A binder for the viral interleukin-10 homolog of human cytomegalovirus faces a mixed chemical problem: it must cover tryptophans and aliphatic side chains on the target's helices while accommodating the charged residues and polar loops beside them. All structures and changes in binding described here come from computation rather than measurement.

Target sequence: SEEAKPATTTIKNTKPQCRPEDYATRLQDLRVTFHRVKPTLQREDDYSVWLDGTVVKGCWGCSVMDWLLRRYLEIVFPAGDHVYPGLKTELHSMRSTLESIYKDMRQCPLLGCGDKSVISRLSQEAERKSDNGTRKGLSELDTLFSRLEEYLHSRK

Starting binder: NEEEQFKKFEKLIDALIKLLRKIKATDDEKETDRLIDEIIKLLRKFARENKDDKLLRALGKIATILAADAVNSILEKKAKNR

Backbone model:
Amino acid sequence: SEEAKPATTTIKNTKPQCRPEDYATRLQDLRVTFHRVKPTLQREDDYSVWLDGTVVKGCWGCSVMDWLLRRYLEIVFPAGDHVYPGLKTELHSMRSTLESIYKDMRQCPLLGCGDKSVISRLSQEAERKSDNGTRKGLSELDTLFSRLEEYLHSRK
Amino acid sequence: NEEEQFKKFEKLIDALIKLLRKIKATDDEKETDRLIDEIIKLLRKFARENKDDKLLRALGKIATILAADAVNSILEKKAKNR
């Protein structure tokens, strides 16, 4: 009952982070970093990806948010190093913070989607984005952060 | 209601996937162009039929992004394999 416990004492922090306030500092860090690079990311393209708050708040919010976060973490940010080599530090910081948020969200039953959705089936047919899609995705990071914040508050 | 909205969107996605797989399977550029046009028509039809449904309008925009990404990915792979 004492020293032979396998990692029981090291995993006492397994409580899922399910409240919006559990993410507030990291969301602020994302916004601060984006503000520093915003002039570069939003300089020339005004094509927008439509990220409607209605979708993230409704019955589809879990699937849409999972798809958006995976798209940014797996496609947009990794390609961004080649598109904006002078912003690697800032892009890596935002990607790391967003990945931390996504990981914690997946551990929370109210916030995570564990199963495949209709959206996931279509996204599996998409394998790569062009550089223009990457620039557009990065230019809309502030909208992504707003949709993420709305999603977190809608799941109370 | 949400169940009807879900069924409409699922039907759209299933139709898009079938067309994308046909694009993957063909080496004929004319057939590829025809299939891309069919995807465009399908997405426009969905938007028209659901213009007054805020949720389905938003979901249709998501489907459009995903379809465009998928078409571009398929065409890029085919260009590499030549």

The binder meets the target with helices 1 and 3. Every mutation is in the binder, and each variant is compared with the parent sequence, meaning the best design so far.

## Variant 1

Q: What do F6H, A15T and N72K do to the starting design?

A: They are computed to be strongly unfavorable and are discarded. In the parent sequence, Phe6 on helix 1 rests against target Trp60 and Val118, while binder Ala15 and Asn72 have no lasting contacts. The variant cannot be placed reliably on the target, so the cause is unclear.

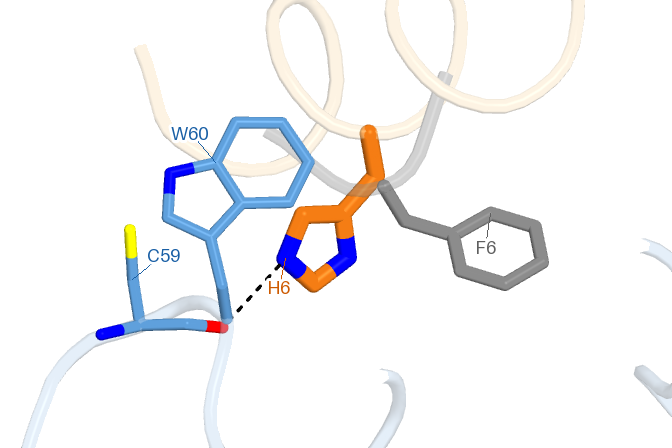
F6H near target Cys59 and Trp60, with the old binder overlaid on the new, the old side chain gray, the new orange and target residues blue. Only one of the repeated predictions is pictured each time, with dashes for its possible hydrogen bonds; some don't hold up in repeat predictions, and the text doesn't count them.

## Variant 2

Q: How does the binder respond to E10W and L66M?

A: The pair is computed to be very unfavorable, leaving the parent sequence unchanged. Binder Glu10 normally forms a salt bridge with target Arg121, and binder Leu66 nestles against target Trp67, Leu122 and Ser123. No trustworthy complex emerges; lost charge, added bulk or altered packing could be responsible.

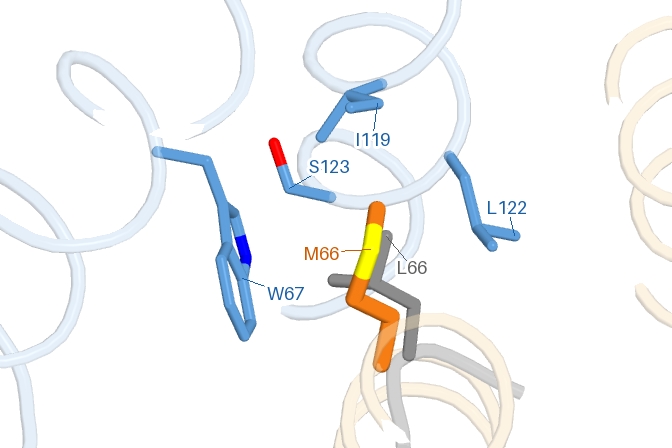
L66M among target Trp67, Ile119, Leu122 and Ser123.

## Variant 3

Q: What follows from K51A in a loop and A58S in helix 3?

A: This combination is computed to be favorable and becomes the parent sequence. Binder position 51 has no steady contact either way, and binder Ser58 touches target Val55 as alanine does. Elsewhere, binder Lys54 reaches target Asp52, and binder Asp69 hydrogen-bonds to the target's Ser130 backbone. A small hydroxyl may suit the nearby target loop, though neither mutation is tested alone.

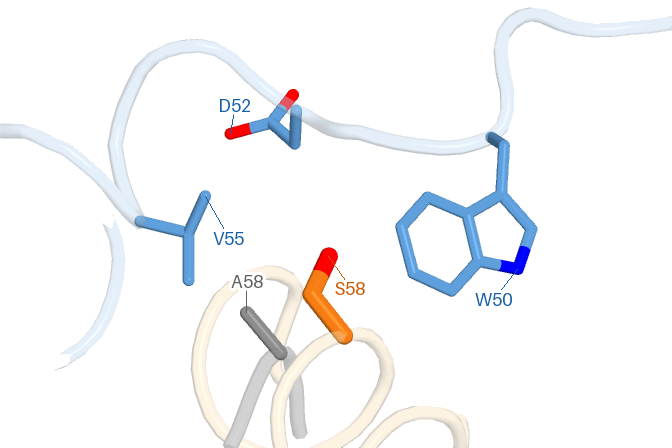
A58S beside target Trp50, Asp52 and Val55.

## Variant 4

Q: What happens when helix 1 takes F6H, I13V and K24R?

A: Together they are computed to be favorable, and all are carried forward. Binder His6 keeps the contact with target Trp60, and binder Val13 still meets target Val118 and Leu122. Binder Arg24 retains the salt bridge to target Glu125 and adds a hydrogen bond to its backbone, a plausible benefit of arginine's extra donors. Evidently, F6H is not always disruptive.

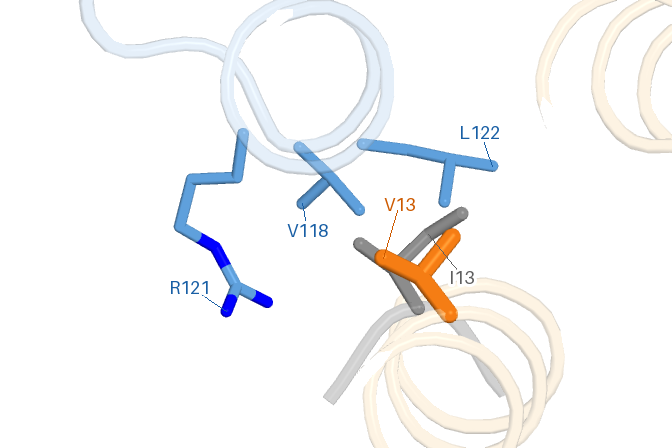
I13V facing target Val118, Arg121 and Leu122.

## Variant 5

Q: What if H6F and S58A restore two original residues?

A: The reversal is computed to be roughly neutral, so the parent sequence stays. Binder Phe6 regains target Val118, while binder Ala58 lacks the hydrogen bond that serine now makes to the target's Asp52 backbone. Salt bridges to target Arg121 and Glu125 also drop away, so gains and losses may offset each other.

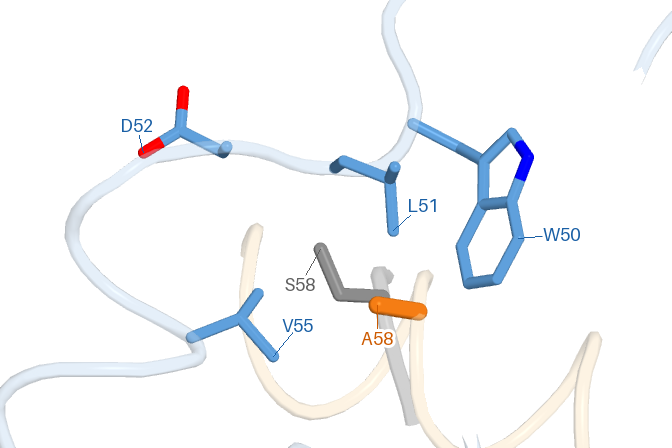
S58A near target Trp50, Leu51, Asp52 and Val55.

## Variant 6

Q: Where do F9L and K80Y lead?

A: Predicted binding hardly moves, and neither is kept. On helix 1, the smaller Leu9 holds target Trp60 and Val118 but loses target Ile119, suggesting that an aromatic ring is dispensable here. Binder position 80 has no steady partner before or after.

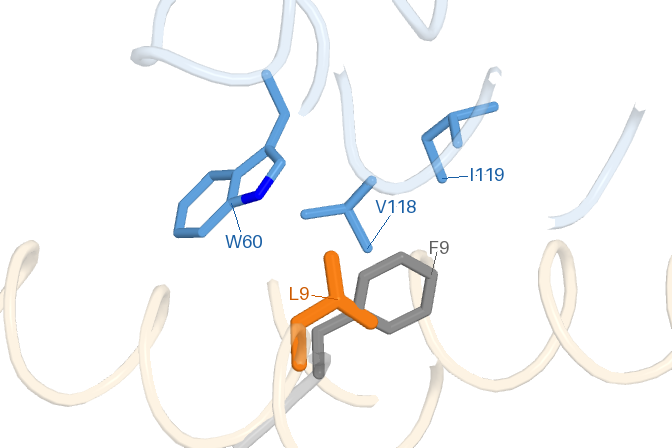
F9L against target Trp60, Val118 and Ile119.

## Variant 7

Q: How do L59I, A63L and D69S fare in helix 3?

A: They are computed to be sharply unfavorable and are dropped. In the parent sequence, Leu59 contacts target Trp60, Ala63 grazes target Leu122, and Asp69 pairs with target Arg71 while bonding to the target's Ser130 backbone. Losing that charge or crowding the interface might explain the result, but there is no dependable structure to check.

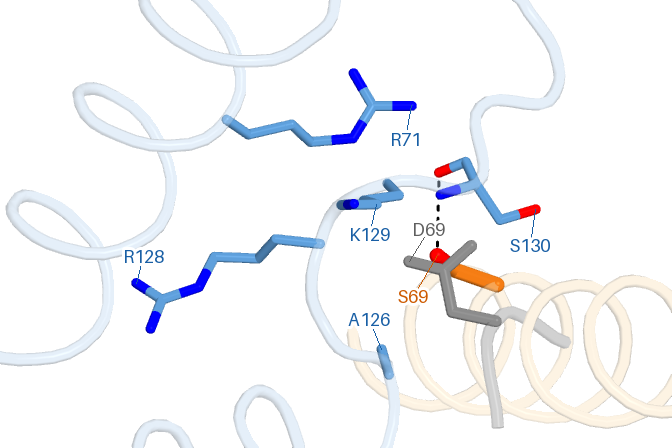
D69S with target Arg71, Ala126, Arg128, Lys129 and Ser130.

## Variant 8

Q: What is the effect of L55Y with N72S?

A: It is computed to be about neutral, and the parent sequence stands. Binder Tyr55 keeps target Val55 but trades target Trp60 for Thr54 and Gly58, so this helix 3 site appears to have room for a ring. Binder Ser72 gives up only a faint contact with target Asn132.

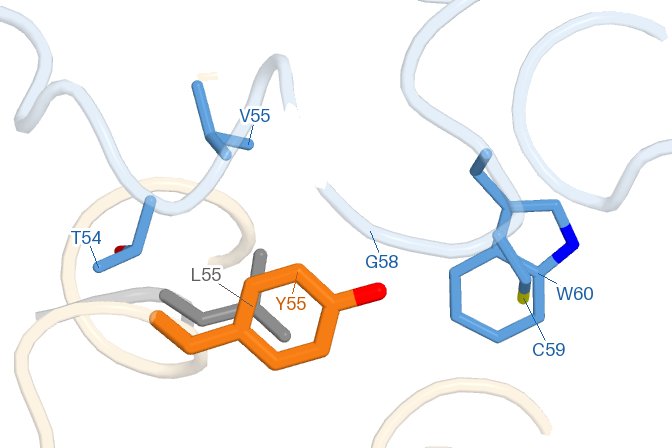
L55Y beside target Thr54, Val55, Gly58, Cys59 and Trp60.

## Variant 9

Q: What comes of E2V, F9P and D14N in helix 1?

A: The set is computed to be essentially neutral and is not adopted. Binder Val2 leaves target Cys59, binder Pro9 retains only target Trp60, and binder Asn14 replaces a salt bridge to target Arg121 with a hydrogen bond. Proline also tends to disrupt helices, and new helix 3 contacts do not clearly explain this tolerance.

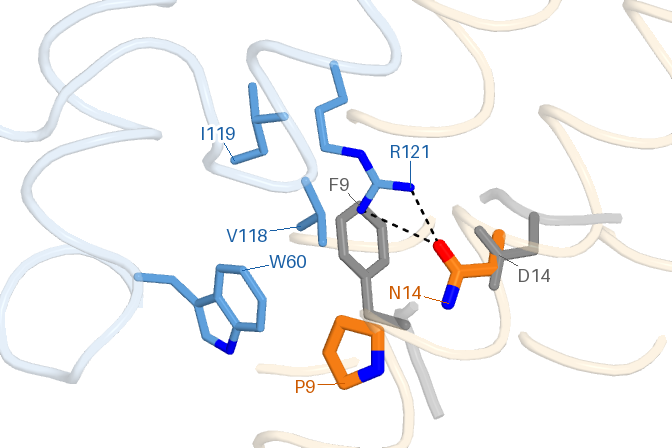
F9P and D14N with target Trp60, Val118, Ile119 and Arg121.

## Variant 10

Q: And if the same helix takes H6W, F9V and L20R?

A: This variant is computed to be highly unfavorable and is set aside, with no reliable bound arrangement. The original binder residues all touch the target: His6 at Trp60, Phe9 at Trp60, Val118 and Ile119, and Leu20 at Glu125. Since position 9 tolerates leucine and proline, the bulky tryptophan or charged arginine may matter more.

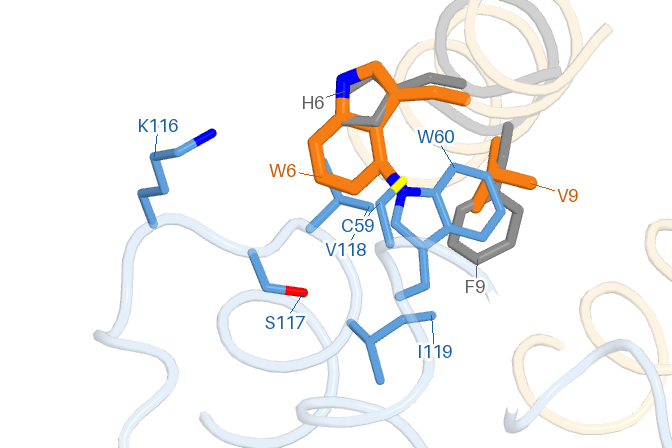
H6W and F9V near target Cys59, Trp60, Val118 and Ile119.

## Variant 11

Q: How do E3A, K7R and E76A compare with the parent sequence?

A: They are computed to make little difference and are left behind. Binder positions 3 and 7 have no steady target contact, and position 76 only brushes target Arg128 in either form, consistent with peripheral roles.

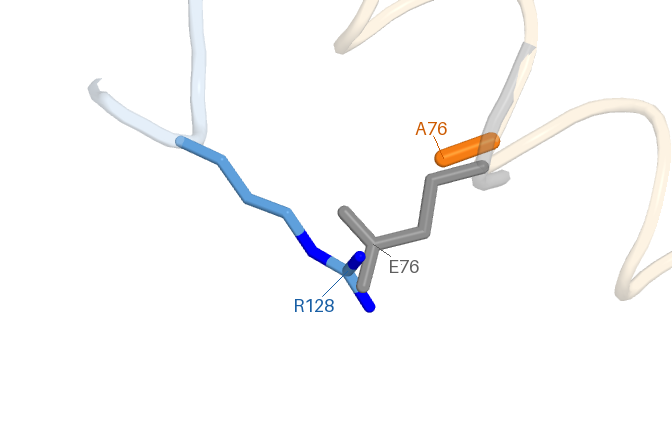
E76A near target Arg128.

## Variant 12

Q: What results from K7R, L55T and N72K?

A: The trio is computed to be favorable, giving a new parent sequence. Binder Thr55 releases target Trp60, keeps target Val55 and hydrogen-bonds to target Thr54. The longer binder Lys72 turns a glancing contact with target Asn132 into a hydrogen bond. Binder Arg7 has no steady partner, so the new polar bonds are the likelier, though unseparated, contributors.

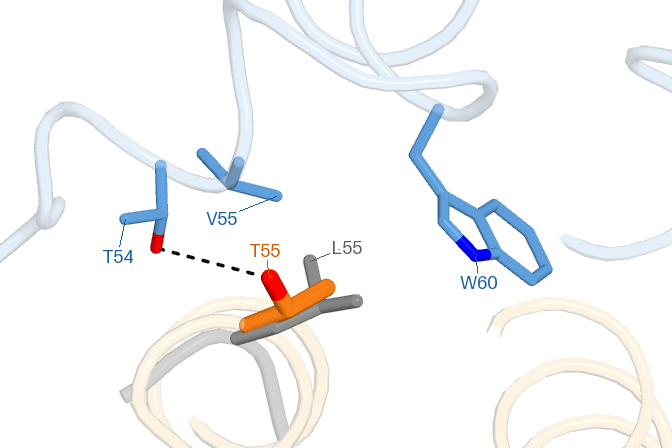
L55T beside target Thr54, Val55 and Trp60.

## Variant 13

Q: What do E10Q, T55L and L66S bring?

A: They are computed to be unfavorable and are not retained. Binder Gln10 loses the salt bridge to target Arg121, and binder Leu55 cannot hydrogen-bond to target Thr54. Binder Ser66 bonds to target Trp67 but loses target Ser123, and probably fills this largely nonpolar spot less well than leucine. Any of these could contribute.

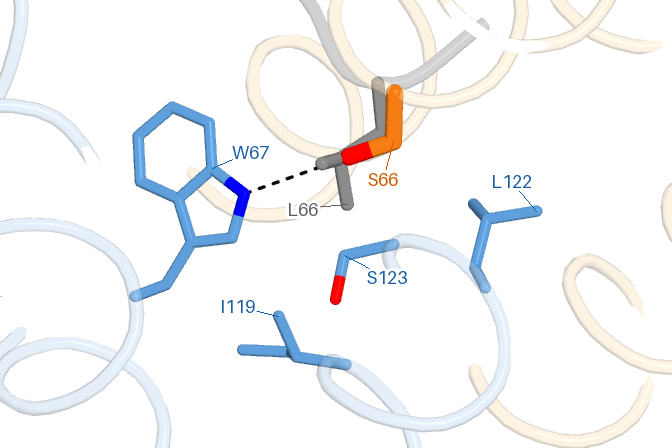
L66S among target Trp67, Ile119, Leu122 and Ser123.

## Variant 14

Q: How does helix 3 respond to K54P and K72S?

A: The outcome is computed to be near neutral, so the parent sequence remains. Binder Pro54 still touches target Asp52, while binder Ser72 loses the bond to target Asn132. New salt bridges, from binder Arg57 to target Asp52 and binder Glu76 to target Arg128, may compensate.

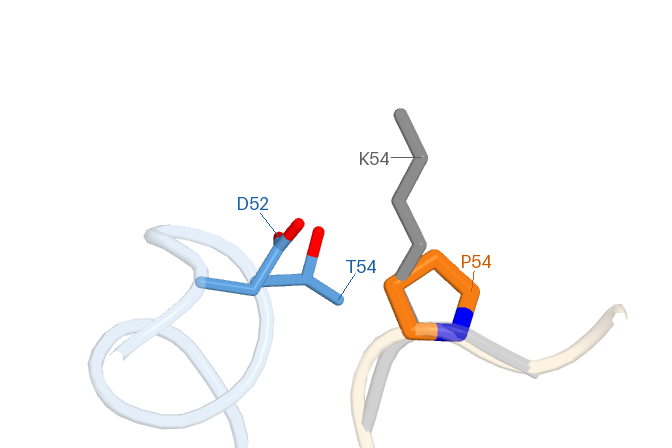
K54P near target Asp52 and Thr54.

## Variant 15

Q: What happens with H6L, R24Y and L66M?

A: The combination is computed to be unfavorable and is rejected. Binder Leu6 keeps target Trp60, and binder Met66 adds target Ile119, but binder Tyr24 forfeits both the salt bridge and the backbone bond to target Glu125. That loss is a plausible cause, although L66M also appears in Variant 2 and may share the blame.

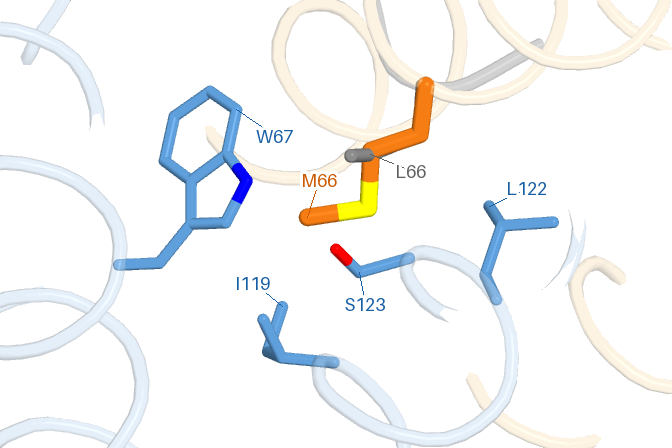
L66M against target Trp67, Ile119, Leu122 and Ser123.

## Variant 16

Q: Where do L20F, R21H and K61W leave the design?

A: Predicted binding is about level, and the parent sequence is kept. Binder Phe20 adds target Leu122, while binder His21 loses the salt bridge to target Glu125. Binder Trp61 exchanges target Trp50 for Val49 and Trp67. The added aromatic contacts may simply balance what is lost.

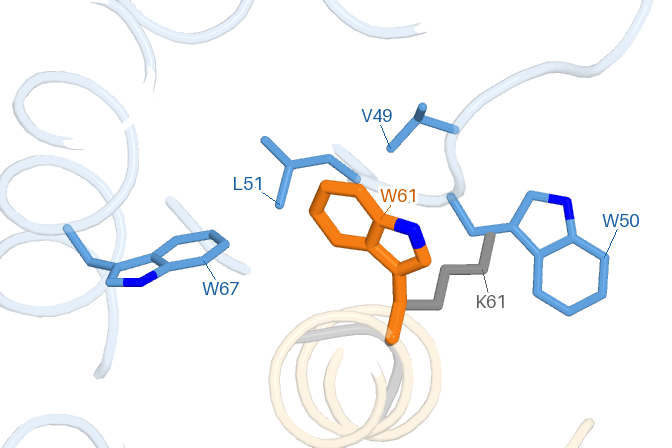
K61W with target Val49, Trp50, Leu51 and Trp67.

## What the target wants

The best design is Variant 12, which carries F6H, K7R, I13V, K24R, K51A, L55T, A58S and N72K. It is computed to be far more favorable than the start, with moderate confidence in its modelled interface.

Final binder: NEEEQHRKFEKLVDALIKLLRKIRATDDEKETDRLIDEIIKLLRKFARENADDKTLRSLGKIATILAADAVKSILEKKAKNR

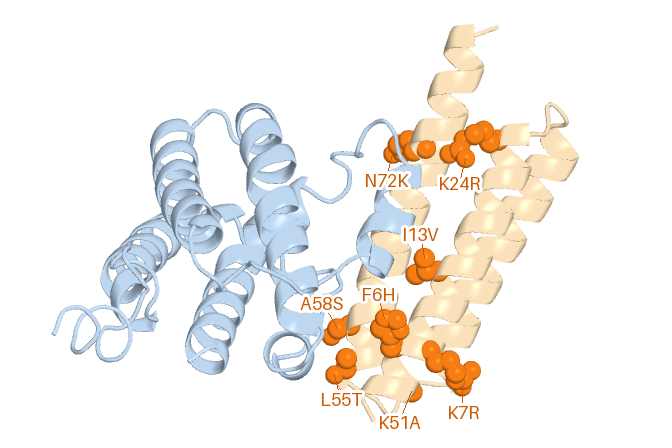
The final complex, with the target pale blue, the binder pale orange and side chains that differ from the start as orange spheres.

The predictions favor a largely nonpolar center. Binder His6, Phe9, Val13, Leu16 and Ile17 cover target Trp60, Val118, Ile119 and Leu122, while binder Leu59, Ile62, Ile65 and Leu66 supply aliphatic packing around target Trp60 and Trp67. Binder position 9 accepts some smaller side chains.

Around that center, they favor matched polar groups: small hydroxyl residues at binder positions 55 and 58 for target Thr54 and the Asp52 backbone, arginine at 24 for target Glu125, and lysine at 72 for target Asn132, though that bond appears replaceable. Acids at binder positions 10 and 14 face target Arg121, and one at 69 faces target Arg71.

The predictions disfavor combinations that replace binder Leu66, remove the charge at 10, 24 or 69, or introduce tryptophan at 6, arginine at 20 or leucine at 63. Because these mutations always arrive with others, each warning remains an inference.